Researcher: The target is an HTH hxlR-type domain-containing protein from Sinosporangium siamense.

Target sequence: MQVVEVAHVVDPERAGRAGFVGIGPERISSNILADRLAVLVEHGLLTKAEDPSHKQKVIYSLTEPAIQLVPVFAQLGAWGTRHLPVAEEYAARGEVIAGGGPPALAAFMDELREIHLGPEARRQPAPGGPTIAAQMDAAYAAALDHAAGT

Starting minibinder: MIFDYNVNPKDPDDALSAFANAIFTFFDLGEELFEVIKSKDEDSKEEIKELLKQMPEAAQQLLYLFPSIRKPRRR

The predicted pose of the binder on its target:
């Protein structure tokens, strides 16, 4: 596979008219990435910390305010799946959370709290079985197999 | 579909780059939507539909990337 493609690029010269969606085999520069991450840190969506194992490496973590965006993104994505043509594999991922209702939403947010904030940030004990993230991966893979078999 | 590209979500650097692009793209789409609404152009109905199509895709990509930008340390 090739270098990571940016599936969407907003053309600055067309800002304020209509959105532009482009797909290209481009990588953003490390300076652009660093600037974007700094903005997210400044506005409280990420924290930045040095990796104690690798002095030159930085670890970024979501904040609780960022984790609280999960319900917003889940509902917007579910709306898109119901009313718009989306790829089957992406719809299947979104349905794990949206189709699972409030319990799936709460479980996913607790998984993110554990990953980003530490295990003591969980609001309920971890349930047995696969994580919501693992279920999303499985749904994606199953949808790809279905598309290829059809 | 604005996120139809190859991203390896198991590579944290790939996921971090995709996350930074997706969150900025999401808010850029929101800003464009406001500008189209304010223009009151008769053609704005089609532009609003297109922007509303792209925002849910960005949101779903963000949800997919949230666990990937930081992996738990293994023992």

All structures and binding effects discussed here are computed, not measured.

The first round is Q60P. Binder Q60, in helix 2, rests on target G77 and hydrogen-bonds to its backbone and to T81. What happens?

Modeller: It underperforms the starting design, our baseline, in silico. No reliable binding arrangement emerges. Proline cannot make glutamine's hydrogen bonds and probably distorts the helix too.

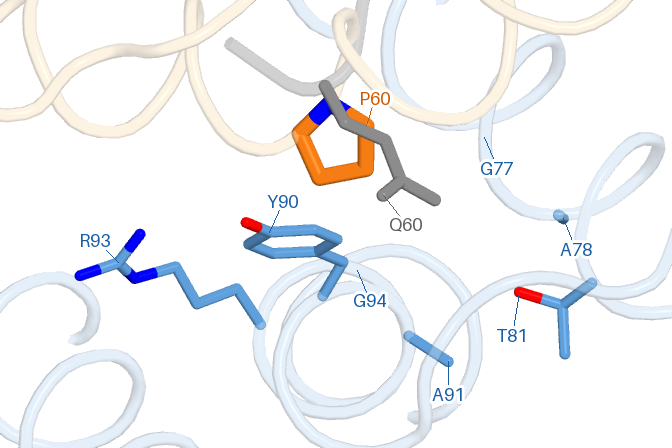
Q60P near target G77, T81 and Y90, with the old side chain gray, the new one orange and target residues blue. Only one of the repeated predictions is pictured each time, with dashes for its possible hydrogen bonds; the discussion ignores those that don't recur across predictions.

Researcher: Binder F26, in helix 1, lies against target F73 and L76. How does F26I fare?

Modeller: The variant underperforms in silico, and its placement is uncertain. Isoleucine is hydrophobic too, but may lack the ring's reach and flat surface.

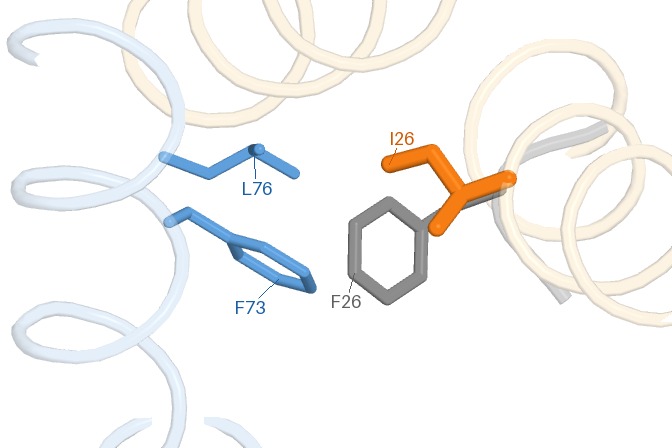
F26I beside target F73 and L76.

Researcher: Next come A20V and E32H together, both in helix 1. Binder A20 grazes target L33, R36 and L37, while E32 has no consistent partner.

Modeller: The pair matches the baseline in silico and is not kept. V20 sits more snugly against those residues and H32 meets target V10, but the binder shifts and its N21 leaves target I28. Gains and losses may cancel.

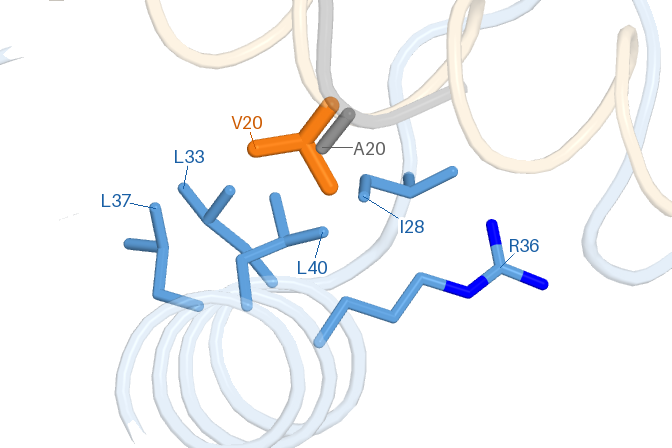
A20V beside target L33, R36 and L37.

Researcher: What about Y64D? Binder Y64, in helix 2, leans on target R93.

Modeller: In silico it underperforms, with no dependable docking. Aspartate might seem to suit arginine, but it is probably too short to replace the ring's broad contact.

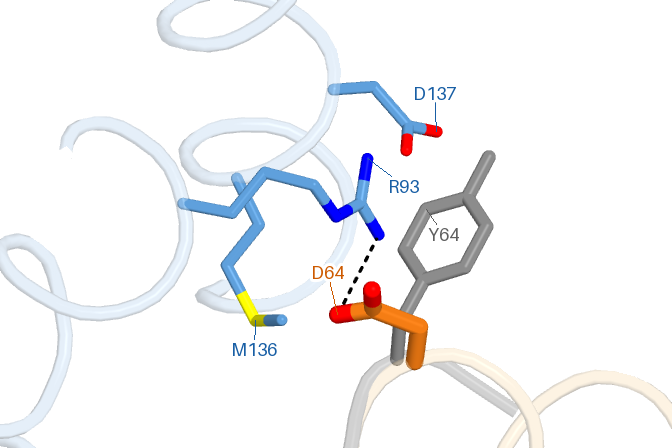
Y64D near target R93, M136 and D137.

Researcher: Binder A59, also in helix 2, nestles against target F73 and L76. What does A59K do?

Modeller: It underperforms badly in silico, leaving the binder's position unresolved. A long, charged side chain probably cannot fit this tight hydrophobic spot.

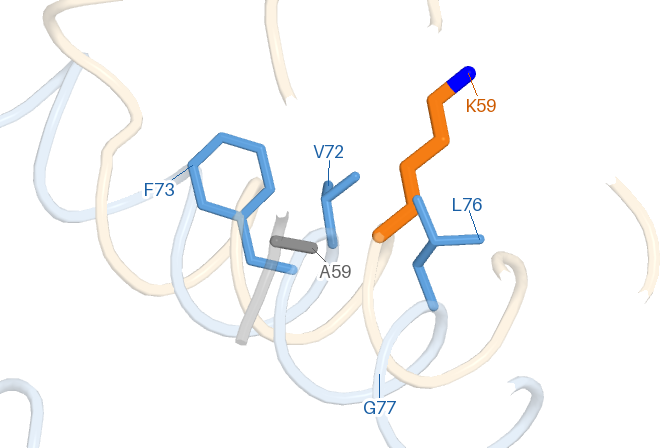
A59K overlaid near target F73, L76 and G77.

Researcher: One helical turn on, binder L63 contacts target V70, F73 and A74. And L63E?

Modeller: This underperforms by a wide margin in silico. No convincing complex forms, likely because burying a charge among nonpolar residues is costly.

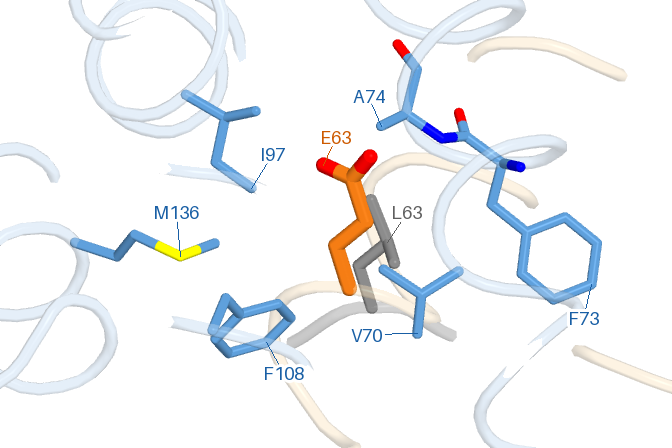
L63E among target V70, F73 and A74.

Researcher: The next round is L51V, in helix 2, where binder L51 makes no regular target contact.

Modeller: It ties with the baseline in silico, so L51 stays. Valine just brushes target R14. As the binder shifts, its Y5 finds target Y90 and its P72 finds target D51 and K57, while its R70 loses a hydrogen bond to target I115. The position appears peripheral.

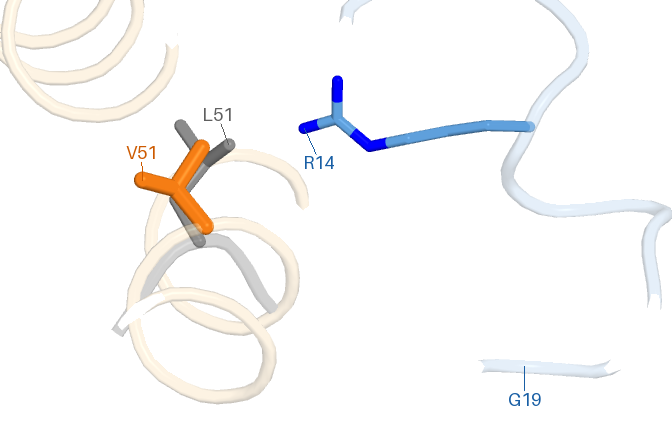
L51V near target R14 and G19.

Researcher: Binder F24, in helix 1, covers target R36, V39 and L40. How about F24Y?

Modeller: There is no real change in silico, and F24 remains. Tyrosine keeps the same partners despite a shift in the binder, suggesting that the ring does the work and the hydroxyl adds little.

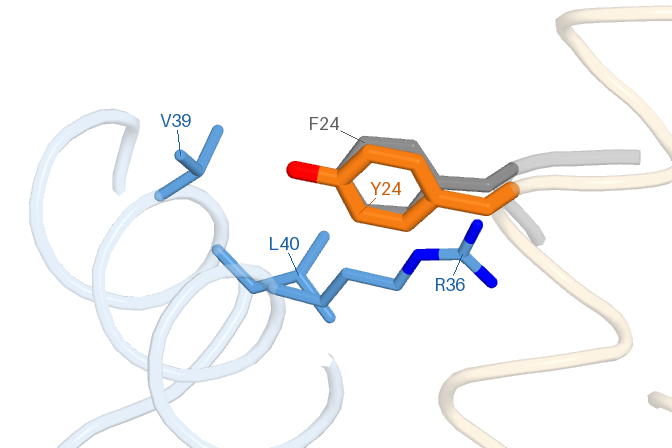
F24Y against target R36, V39 and L40.

Researcher: Now L63Y with R73N. Binder L63 touches target V70, F73 and A74, and R73, in the binder's tail, has no lasting contact.

Modeller: Together they underperform in silico, without a trustworthy arrangement. Tyrosine may be too bulky or polar for leucine's niche, though its effect cannot be separated from that of R73N.

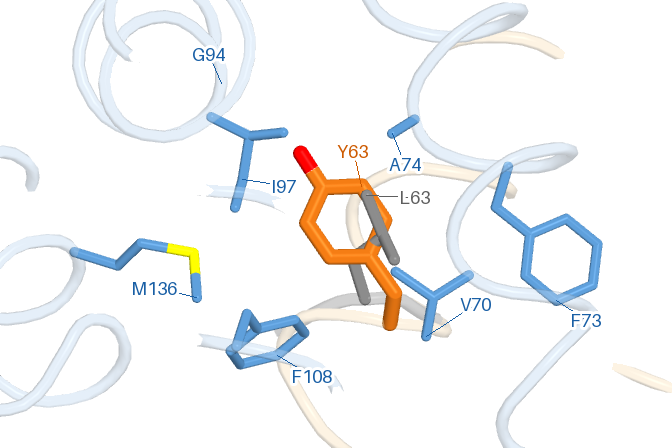
L63Y near target V70, F73, A74 and I97.

Researcher: What comes of E32L? Binder E32 has no fixed partner in the baseline.

Modeller: It underperforms sharply in silico, and the binder has no clear placement. The contacts do not explain this. Histidine was tolerated here alongside A20V, so the site may prefer a polar residue without strictly needing an acid.

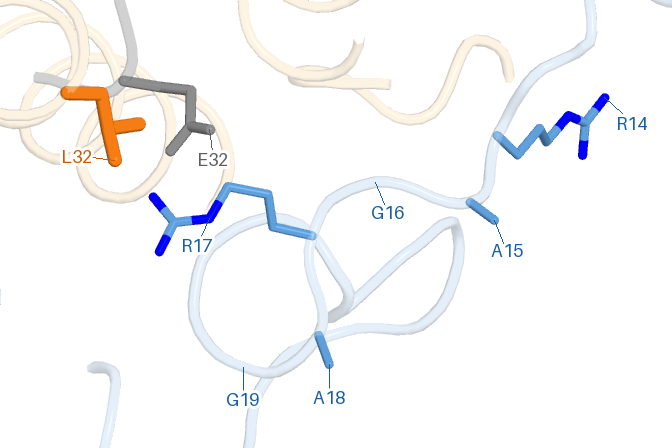
E32L near target R14, R17 and A18.

Researcher: Binder P56, in helix 2, sits against target L76, W79 and G80. What does P56S bring?

Modeller: It far outperforms the baseline in silico and takes its place. Serine still touches target L76 and hydrogen-bonds to the backbone of L76 and G77. The binder resettles, bringing its F3, T25 and K53 onto target Y90, F20 and P85, respectively. A small hydrogen-bond donor probably suits this stretch of backbone, and removing proline may also relax the helix.

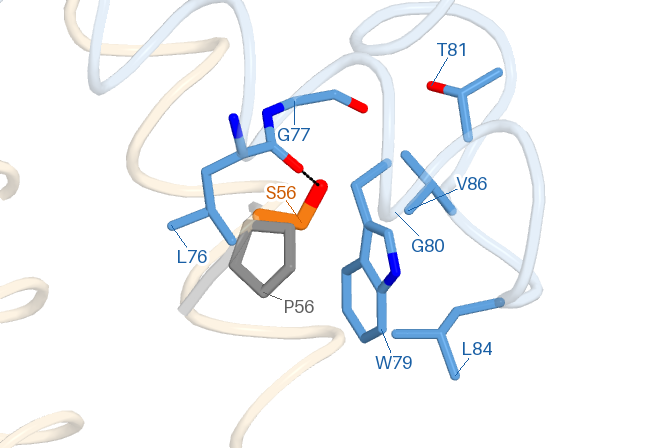
P56S beside target L76, G77, W79 and G80.

Researcher: Then P72T, in the tail. In this baseline, binder P72 has no persistent target contact.

Modeller: In silico the edit underperforms, so proline stays. Threonine reaches target Y60, but the binder moves: its R70 loses its hydrogen bond and packing with target S61, and its F3 leaves target F20. Proline's rigidity may help position the tail.

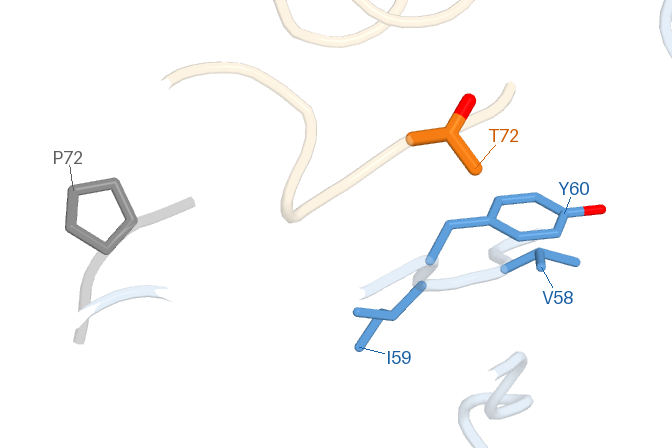
P72T overlaid near target V58, I59 and Y60.

Researcher: This round combines I23M and R75N. Binder I23, in helix 1, touches target L40, while the terminal R75 holds nothing steadily.

Modeller: The combination outperforms in silico, and both edits enter the baseline. M23 reaches target F73, and N75 skims target P119 and E120. Binder S17, L63 and P72 pick up target L33, F108 and I115, respectively, while binder R70 no longer rests on I115. Flexible methionine may fill the hydrophobic space better, but neither edit can be credited alone.

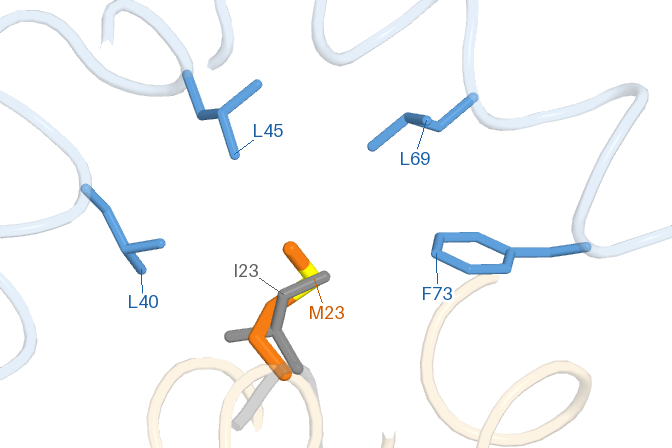
I23M among target L40, L45, L69 and F73.

Researcher: What about Q60Y? Binder Q60 now rests on target G77 and Y90, hydrogen-bonding to T81 and the G77 backbone.

Modeller: Tyrosine outperforms glutamine in silico and is carried forward. It lies against target A74, G77, Y90, A91, G94 and A98, and hydrogen-bonds to E95 and the A78 backbone. Binder L63 gains target I97, though binder S56 loses its bond to G77. The target's small glycines and alanines seem to leave room for a ring that, unlike proline, also offers a polar tip.

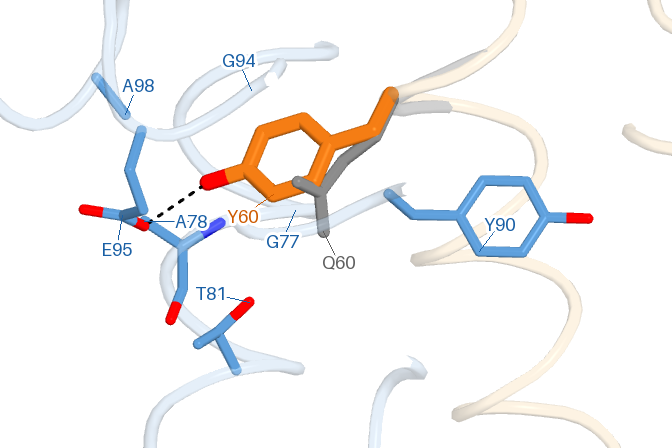
Q60Y among target G77, A78, Y90, G94 and E95.

Researcher: Binder K49, in helix 2, lies on target L84. How does K49R do?

Modeller: It comes out level in silico and is not adopted. Arginine keeps the L84 contact, presumably because either long side chain can supply it. Binder Y5 loses touch with target L144.

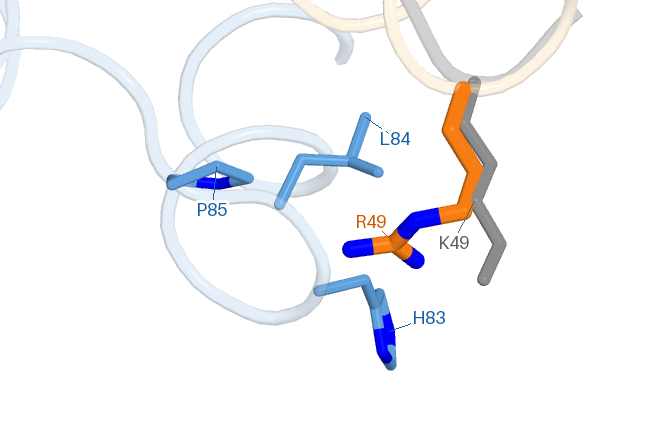
K49R near target H83, L84 and P85.

Researcher: And A59Q? Binder A59 still sits against target F73 and L76.

Modeller: It underperforms heavily in silico, so alanine stays. Glutamine touches the same residues, but the binder shifts. Binder Y60 gains hydrogen bonds to target T81 and the G77 backbone but leaves A74. Binder K10 loses its salt bridge to target D137, and binder Y5 leaves target L144. Since both lysine and neutral glutamine fare poorly, bulk or polarity is a likelier cause than charge alone.

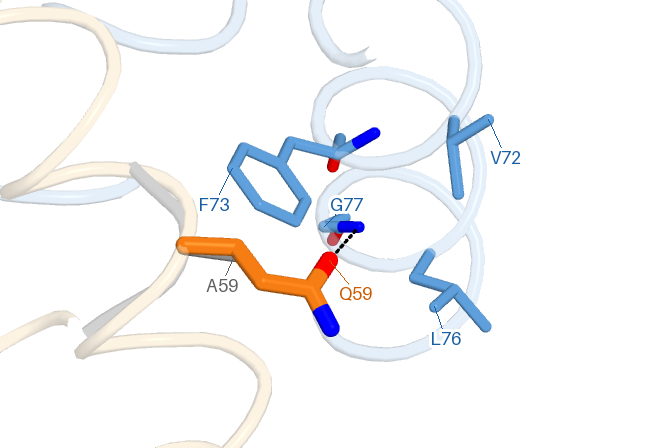
A59Q beside target F73, L76 and G77.

Researcher: Which design is best overall?

Modeller: The one carrying I23M, P56S, Q60Y and R75N. It far outperforms the start in silico, and its interface is predicted with confidence.

Final sequence: MIFDYNVNPKDPDDALSAFANAMFTFFDLGEELFEVIKSKDEDSKEEIKELLKQMSEAAYQLLYLFPSIRKPRRN

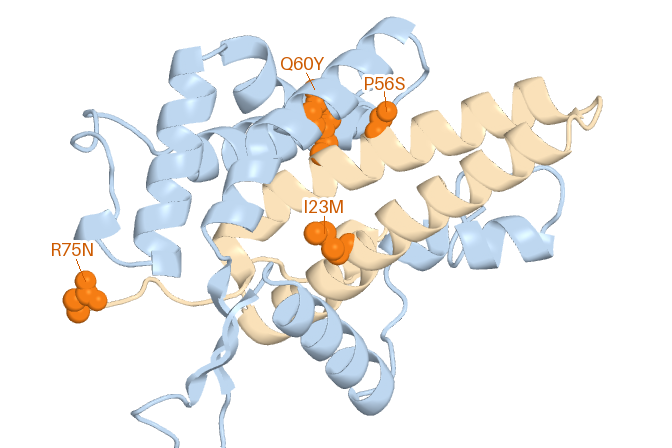
The whole final complex, with the target pale blue, the binder pale orange and side chains that differ from the start as orange spheres.

Researcher: What does this target want from a binder?

Modeller: The predictions favor a close hydrophobic fit around target F73, with an aromatic ring at binder position 26, a small alanine at 59 and leucine at 63. Beside that core, they favor a small hydrogen-bond donor at 56, facing the target's L76 backbone, and a tyrosine at 60 that lies over target G77 and G94 and bonds to E95. Rings also suit binder positions 24 and 64, against target R36 and R93.

Binder M23 meets target L40 in the final model, though methionine was only tried alongside R75N. Binder L16, F19, F66, P67 and R70 extend the modelled interface but were never varied. Conservative swaps at 24, 49 and 51 make little difference.

The predictions argue against long polar side chains at binder position 59, an acid at 63 or 64, and proline at 56 or 60. They also discourage replacing binder P72 with threonine, or binder E32 with leucine. Although E32 has no steady partner early on, it forms a salt bridge with target R14 in the final model.